Biochemist: What surface does this nanobody cover on its target, a pyridoxamine 5'-phosphate oxidase N-terminal domain-containing protein from Actinomycetes?

The target sequence is: MADDTYDPRTLIADSSLGILATIRANGLPQLSPVTTVYDRDADTVLVSMTAGRAKTVNLRRDPRAAVEFTSADGYTWATAEGAVTLTGPGTEPDGPEVDALVEYYRRGAGEHPDWDEYRSVMVSDRRVLMTLHIERVYGEKLR

The starting nanobody is: EVQLVESGGGLVQAGGSLRLSCVASGIDFSDAILAWYRQPPGNERDWVATILEFKTEYADSVKGRFTVSRDNAKNTLYLQMNSLEPEDTATYYCWDMNDGIWGQGTLVTVSS

A model of the two together, with the target as the first chain:
């Protein structure tokens, strides 16, 4: 019998690497590996990216996305689908766009040893926060 | 256009240390997922280490001896190799997972 206690959100929460699918202008999927952070309270997947990446350009045009997660042994997987919001890039280190990246970092890694430096780098990198608002989750645990 | 150029390889005695560098151009280096691979003579490429935004992952065979780091200001990925063994002899490659691009490699020879 399939494991009826498997919650795909467990794998999402336990993972830091996912495959992001975005929609290209011609309608084909564009897939790329991303570092992920799951916000359980908001039920969102967070990804930091630079403004010029193909995935970022695609999401500005079409906010539909999915992120797939697979366990190291390949027998447990999960997919989260939904609509994305993009925050940034911010031009002010103490602005709300960079605040969102600070919270993203805190959730993923804890306290940064030098928040002032982190904030400055987020501005110079033109860093954007992707928030995937999960509308559907599915997956299987096969063993 | 993406380019990765490895350097720092050479001949070293067992127990010694080397530091490899991989200089990147044409990529958004700061959000890249980067890796080191190695190809022993006459063998396939083996994964060595991956650096993600919040963590690094290492192959069991190098854990505790090798350290990956990055310098985003210089667009450079590093591999510090300590306690080298003859089995570490290989051509070492850096890899940009996001763009699917390999460097040309740098040869490390560990003599006993």
């Amino acid at each position: 019998m399939a494991d009826d206690t498997y919650d795909p959100r467990t794998l999402i929460a336990d993972s830091s690497l996912g495959i992001l699918a975005t929609i290209r202008a011609n309608g084909l999927p564009q897939l790329s590996p991303v570092t992920t952070v799951y916000d359980r309270d908001a039920d969102t997947v967070l990804v930091s990216m630079t403004a010029g990446r193909a995935k970022t350009v695609n999401l500005r045009r079409d906010p539909r996305a999915a992120v797939e997660f697979t366990s190291a042994d390949g027998y447990t997987w999960a997919t989260a689908e939904g609509a994305v919001t993009l925050t940034g890039p911010g031009t002010e280190p103490d602005g709300p766009e960079v605040d969102a990246l600070v919270e993203y970092y805190r959730r993923g890694a804890g306290e940064h040893p030098d928040w002032d430096e982190y904030r400055s780098v987020m501005v110079s990198d033109r860093r954007v926060l992707m928030t995937l608002h999960i509308e559907r989750v599915y997956g299987e645990k096969l063993r | 256009e993406v380019q990765l150029v490895e350097s720092g390889g050479g001949l070293v005695q067992a127990g010694g240390s080397l530091r490899l560098s991989c200089v990147a151009s044409g990529i958004d280096f700061s959000d890249a997922i980067l890796a080191w691979y190695r190809q022993p003579p006459g063998n396939e490429r083996d994964w060595v280490a991956t650096i993600l935004e919040f963590k690094t992952e290492y192959a069991d065979s190098v854990k505790g001896r090798f350290t990956v780091s990055r310098d985003n200001a210089k667009n450079t990925l590093y591999l510090q190799m300590n306690s080298l063994e003859p089995e570490d002899t290989a051509t070492y490659y850096c890899w940009d997972m996001n763009d699917g691009i390999w460097g040309q490699g740098t040869l490390v020879t560990v003599s006993s």

Structural biologist: It covers a patch of beta strands and the neighbouring helices and loops. All structures and binding outcomes here are computed predictions, with no experimental measurements behind them. Numbering runs sequentially along each chain, without an antibody scheme.

Biochemist: Taking the start as our baseline, should I prioritize I33F?

Structural biologist: No, predicted binding falls. In CDR1, I33 rests against target P33 and V34. Phenylalanine also reaches target L17 and T35, but polar contacts shift: binder D31 gains salt bridges and loses a hydrogen bond, while binder E53 loses its salt bridge to target R127. The ring may be too bulky.

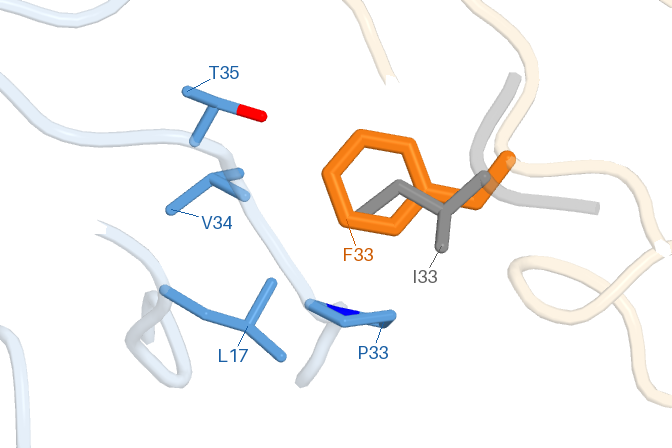
I33F beside target L17, P33, V34 and T35, with the old side chain gray, the new one orange and target residues blue. Dashes in these pictures mark polar contacts in a single prediction; a bond that most other predictions lack is treated as absent in the text.

Biochemist: Does D31I/L52N strengthen predicted binding?

Structural biologist: Yes, and this variant becomes the baseline. Binder position 31 trades polar contacts with target T50 and R53 for packing against S48, M49 and R127. In CDR2, L52 only grazes the target, whereas asparagine hydrogen-bonds to its S16 and lies against T35. Either substitution could contribute.

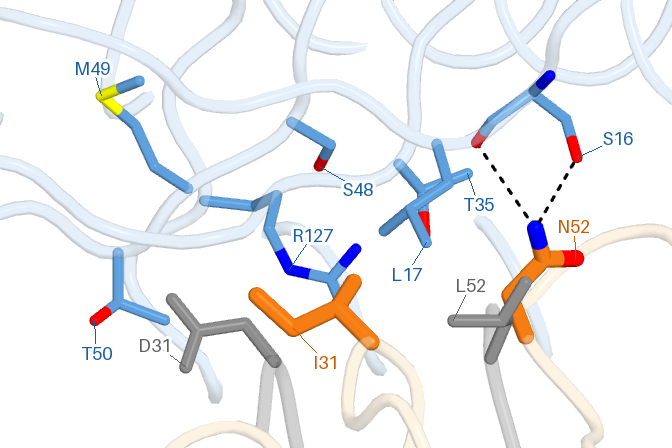
D31I/L52N with target S16, T35, S48, M49 and R127.

Biochemist: Suppose someone swaps in S30R/E53D. Is that an upgrade?

Structural biologist: No, a predicted downgrade. Binder S30 hydrogen-bonds to target D125 and R127, while arginine merely leans on V121. Shortening binder E53 to aspartate keeps the charge but loses the bonds to target Y104 and R127, suggesting that reach matters.

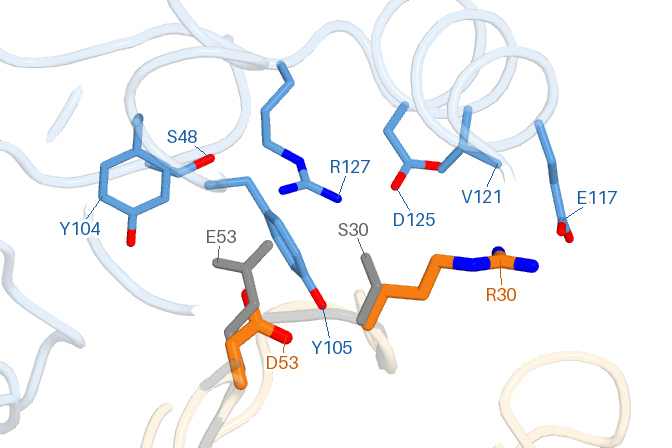
S30R/E53D with target Y104, V121, D125 and R127.

Biochemist: Is modelled binding better after D28T/F54K, or not?

Structural biologist: It's about unchanged, so the baseline stays. Threonine at binder 28 still touches target T50 but gives up the salt bridge to R53. Binder F54 sits among target T35, V37, Y104, Y105, G108 and A109; lysine leaves most of these and hydrogen-bonds to the backbone of S15 and T36. New polar contacts may offset the lost packing.

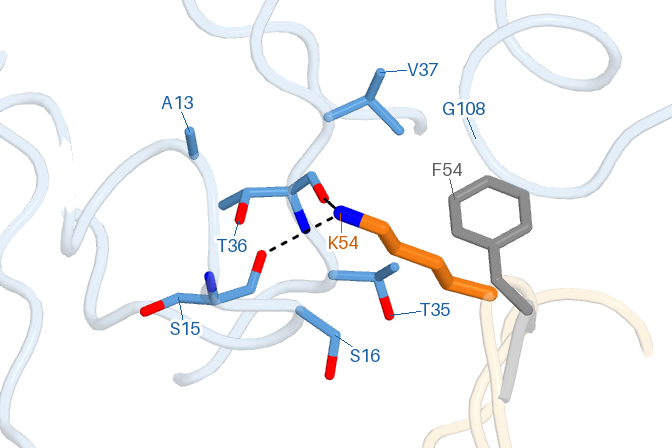
F54K with target S15, S16, T36, V37 and G108.

Biochemist: Should N52L/E53F be high on my list to make?

Structural biologist: No, predicted binding falls sharply. These substitutions remove the CDR2 groups that bond to target S16, Y104 and R127. The variant cannot be placed reliably on the target, so blaming those losses is only an inference.

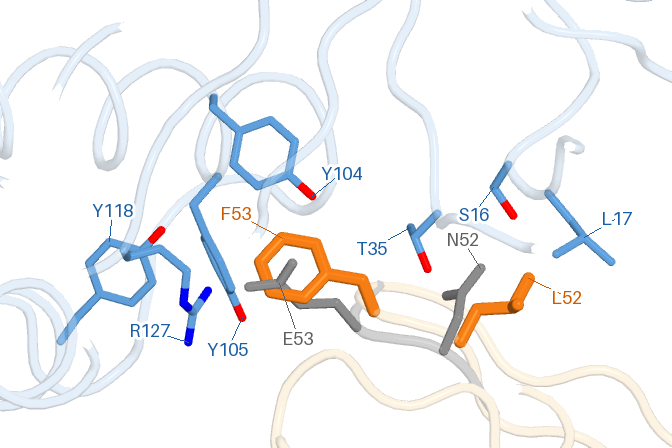
N52L/E53F laid onto the baseline's pose, near target S16, T35, Y104 and R127.

Biochemist: Does D28N/I31W strengthen binding in the predictions?

Structural biologist: No, it comes out much weaker. Binder 28 loses its hold on target T50 and R53. Tryptophan leaves target S48 and M49 for the helix bearing Y118, V121, M122 and D125. Binder S30 and E53 both lose their bonds to target R127, as though the large ring displaces its neighbours.

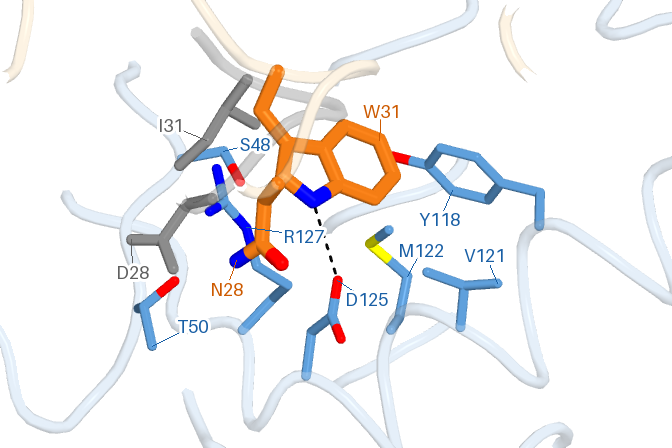
D28N/I31W with target T50, Y118, V121, M122, D125 and R127.

Biochemist: Would D28S/I33L be an upgrade?

Structural biologist: No, a computed downgrade. Serine at binder 28 exchanges target T50 and R53 for a hydrogen bond to D125, which loses its bond to binder S30. Leucine keeps isoleucine's partners and adds target L17. I can't separate their effects.

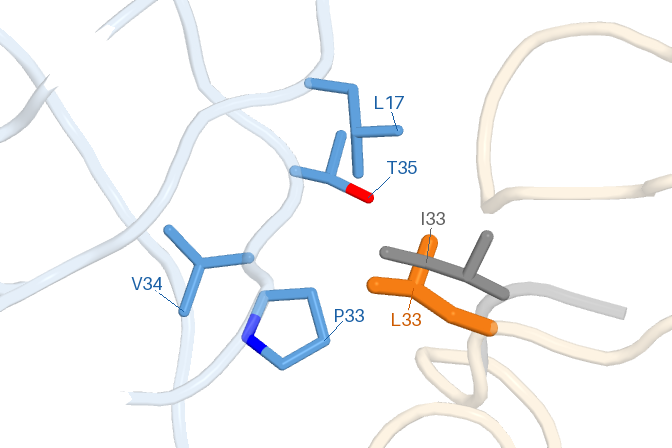
I33L with target L17, P33, V34 and T35.

Biochemist: On the present baseline, is predicted binding better after I33F?

Structural biologist: No, it's worse. Here the ring touches target L17 but leaves P33 and V34, and binder N52 loses its contacts with target S16 and T35. In both backgrounds, extra bulk at this position seems to disturb CDR2.

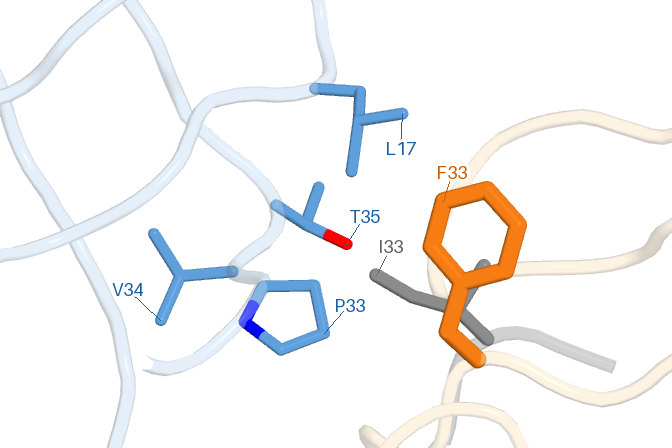
I33F in the D31I/L52N background, with target L17, P33, V34 and T35.

Biochemist: Does I31S deserve priority?

Structural biologist: No, expected binding drops steeply. Serine loses the packing against target S48 and M49 and only brushes R127. Because this substitution comes alone, it is good evidence that isoleucine's nonpolar bulk matters here.

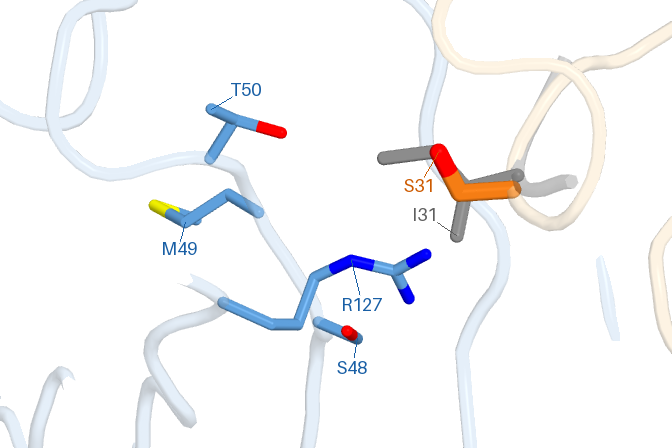
I31S with target S48, M49, T50 and R127.

Biochemist: Does E53M/K55Y tighten modelled binding?

Structural biologist: No, it weakens it. Methionine nestles against target T35, Y104 and Y105 but cannot replace glutamate's hydrogen bond to Y104 or salt bridge to R127. Tyrosine at binder 55 hydrogen-bonds to target S16, which lysine scarcely reaches. Those gains apparently don't make up for the lost carboxylate.

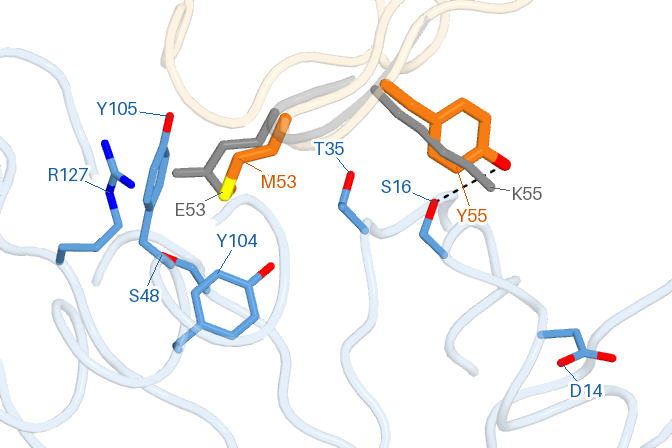
E53M/K55Y with target S16, T35, Y104, Y105 and R127.

Biochemist: Suppose I put in I31L/I33L. Is that a step up?

Structural biologist: No, a predicted step down. Binder L31 touches the same target residues as isoleucine, while binder L33 gains target L17 and loses V34. Isoleucine's branching close to the backbone may fit these strands better, but such similar contacts explain little.

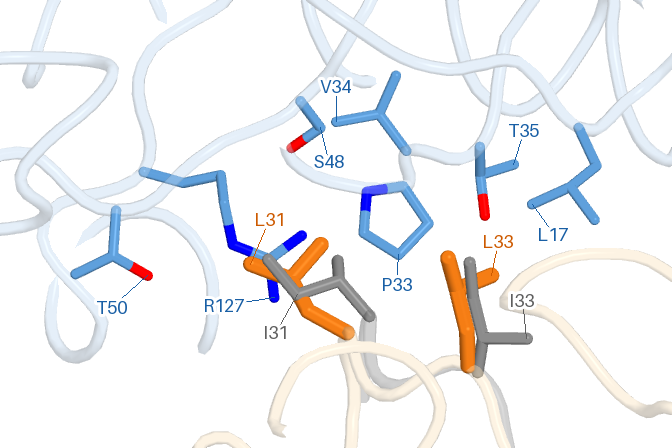
I31L/I33L with target L17, P33, V34, S48 and R127.

Biochemist: Is computed binding better with I31W/K55R, or not?

Structural biologist: It's worse. Arginine at binder 55 adds hydrogen bonds to target S16 and the D14 backbone. Tryptophan, though, again abandons target S48 and M49 for the helix, and binder S30 again loses its bonds to target D125 and R127. That repetition suggests the ring is too large.

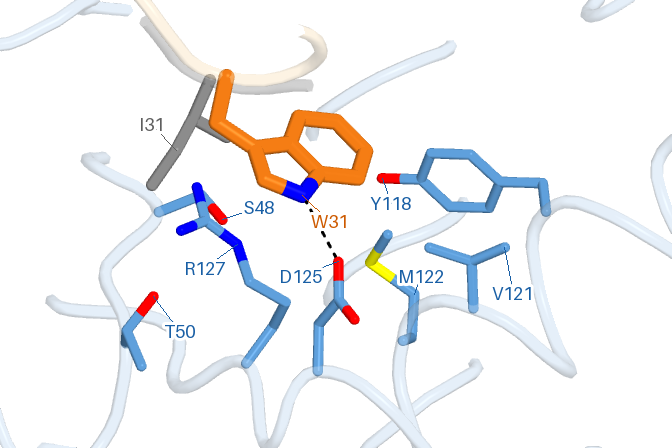
I31W with target S48, V121, M122, D125 and R127.

Biochemist: Should I prioritize D28N by itself?

Structural biologist: There's no particular reason to; predicted binding is about the same, and the baseline keeps D28. Asparagine gives up target T50 and R53 for a hydrogen bond to D125, so aspartate's salt bridge appears replaceable.

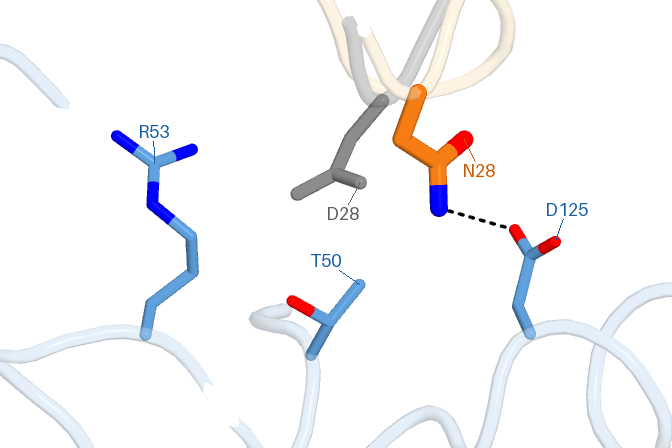
D28N with target T50, R53 and D125.

Biochemist: Does D28S/I31D strengthen predicted binding?

Structural biologist: No, it gets weaker. Serine again turns to target D125. Aspartate at binder 31 regains the target's T50 backbone and R53 but sacrifices packing on S48 and M49, probably a poor trade. Binder E53 also loses its bond to target Y104, and binder D71 comes near the like-charged target E117.

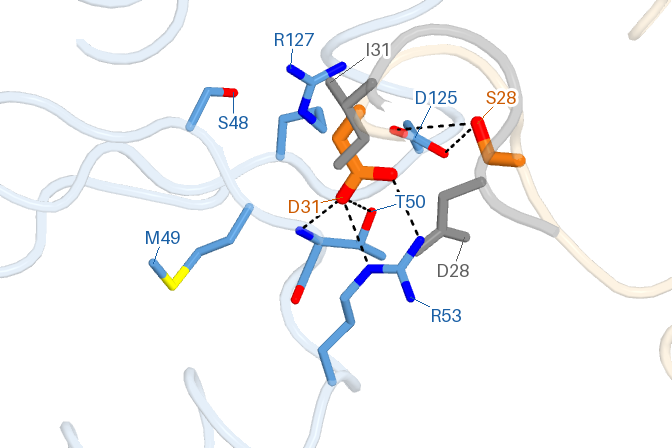
D28S/I31D with target S48, M49, T50, R53 and D125.

Biochemist: Would swapping in I33R be an upgrade?

Structural biologist: No, a large predicted downgrade. No dependable pose emerges, so I can't describe arginine's contacts. A long, charged side chain is plausibly a poor match for nonpolar target P33 and V34, where isoleucine sits.

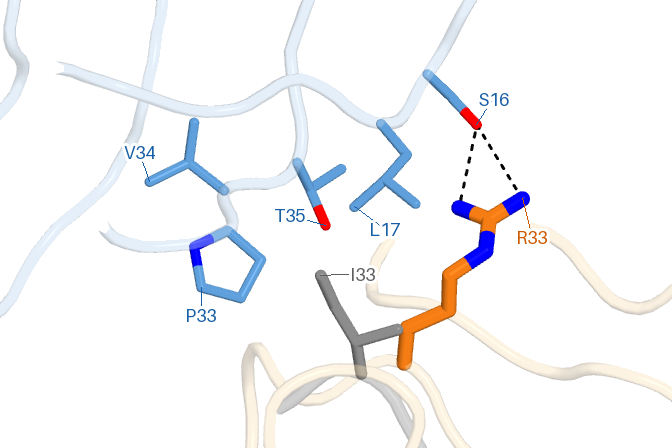
I33R with target S16, L17, P33, V34 and T35.

Biochemist: Is modelled binding better after F54V, or not?

Structural biologist: Better, yes, and F54V joins the baseline. Valine keeps target T35, V37, Y104, G108 and A109, losing only Y105. Binder I33 now reaches target L17, and binder K55 settles against target S16. Perhaps the smaller hydrophobic side chain lets the loops sit closer.

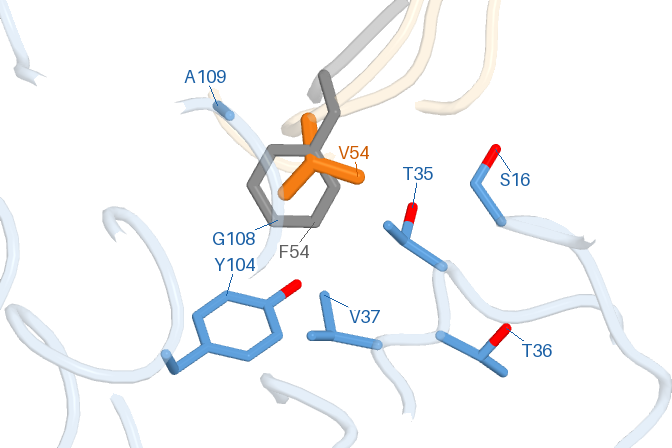
F54V with target T35, V37, Y104, G108 and A109.

Biochemist: Should I favor I31Q when choosing what to make?

Structural biologist: No, predicted binding falls. Glutamine keeps target M49 and R127 and adds a hydrogen bond to T50, but loses S48, and binder E53 shifts its contacts. The new bond may not repay the cost of taking an amide out of water.

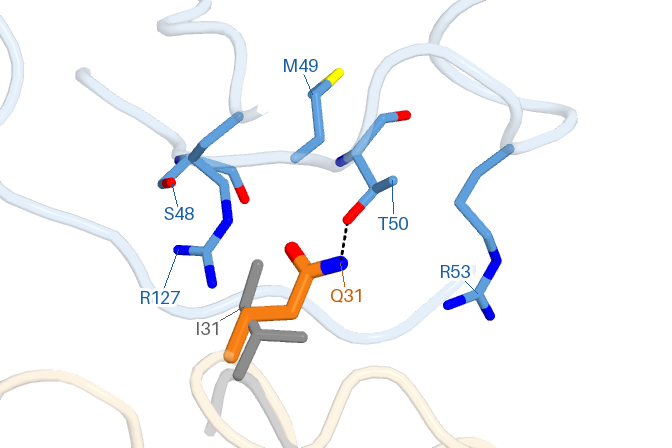
I31Q with target S48, M49, T50 and R127.

Biochemist: Does D28E/N98E strengthen computed binding?

Structural biologist: Yes, and both substitutions are kept. In this baseline, binder D28 has only its salt bridge to target R53; the longer glutamate retains it and also touches and hydrogen-bonds to T50. In CDR3, position 98 trades a hydrogen bond to the target's P33 backbone for salt bridges with target R53 and K55. Both acids plausibly suit this basic patch, though neither can be credited alone.

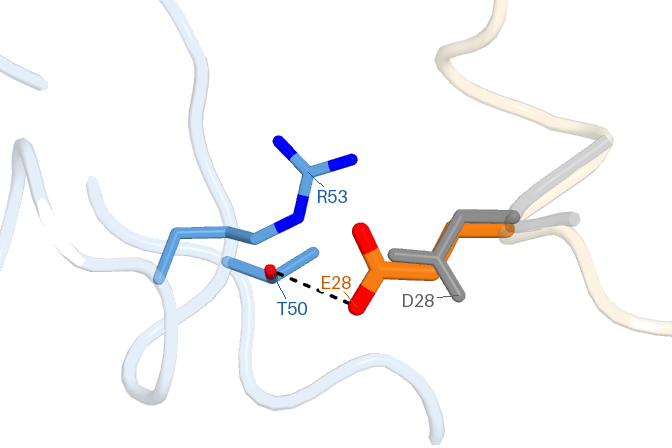
D28E with target T50 and R53.

Biochemist: Which design comes out best overall?

Structural biologist: The one carrying D28E/D31I/L52N/F54V/N98E. It is predicted to bind far better than the start, with a confidently modelled interface.

Its sequence is: EVQLVESGGGLVQAGGSLRLSCVASGIEFSIAILAWYRQPPGNERDWVATINEVKTEYADSVKGRFTVSRDNAKNTLYLQMNSLEPEDTATYYCWDMEDGIWGQGTLVTVSS

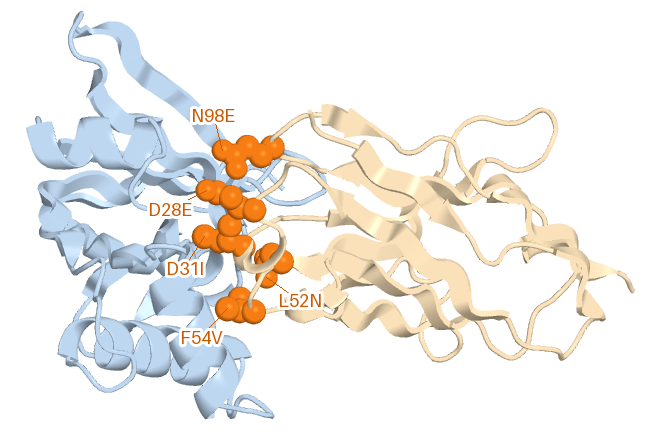
The whole final complex, with the target pale blue, the binder pale orange and the side chains that differ from the start as orange spheres.

Biochemist: So what does this target want from a binder?

Structural biologist: The predictions favor compact, branched hydrophobic side chains: binder I31 against target S48, M49 and R127, binder I33 against target P33 and V34, and binder V54 between the target's T35–V37 stretch and its Y104–A109 helix.

Around these, they favor polar groups with suitable reach. Binder S30 bonds to target D125 and R127, binder N52 to target S16, and binder E53 to target Y104 and R127. Glutamates at binder 28 and 98 face the basic patch of target R53 and K55. These polar preferences rest on paired substitutions, so they are less certain, and position 28 also tolerates asparagine.

On the binder, the predictions argue against small, polar or oversized residues at 31, phenylalanine or arginine at 33, and leucine at both together. Variants that shorten E53 or remove its charge also fare worse. An added contact tends not to pay when it costs the neighbouring residues their own.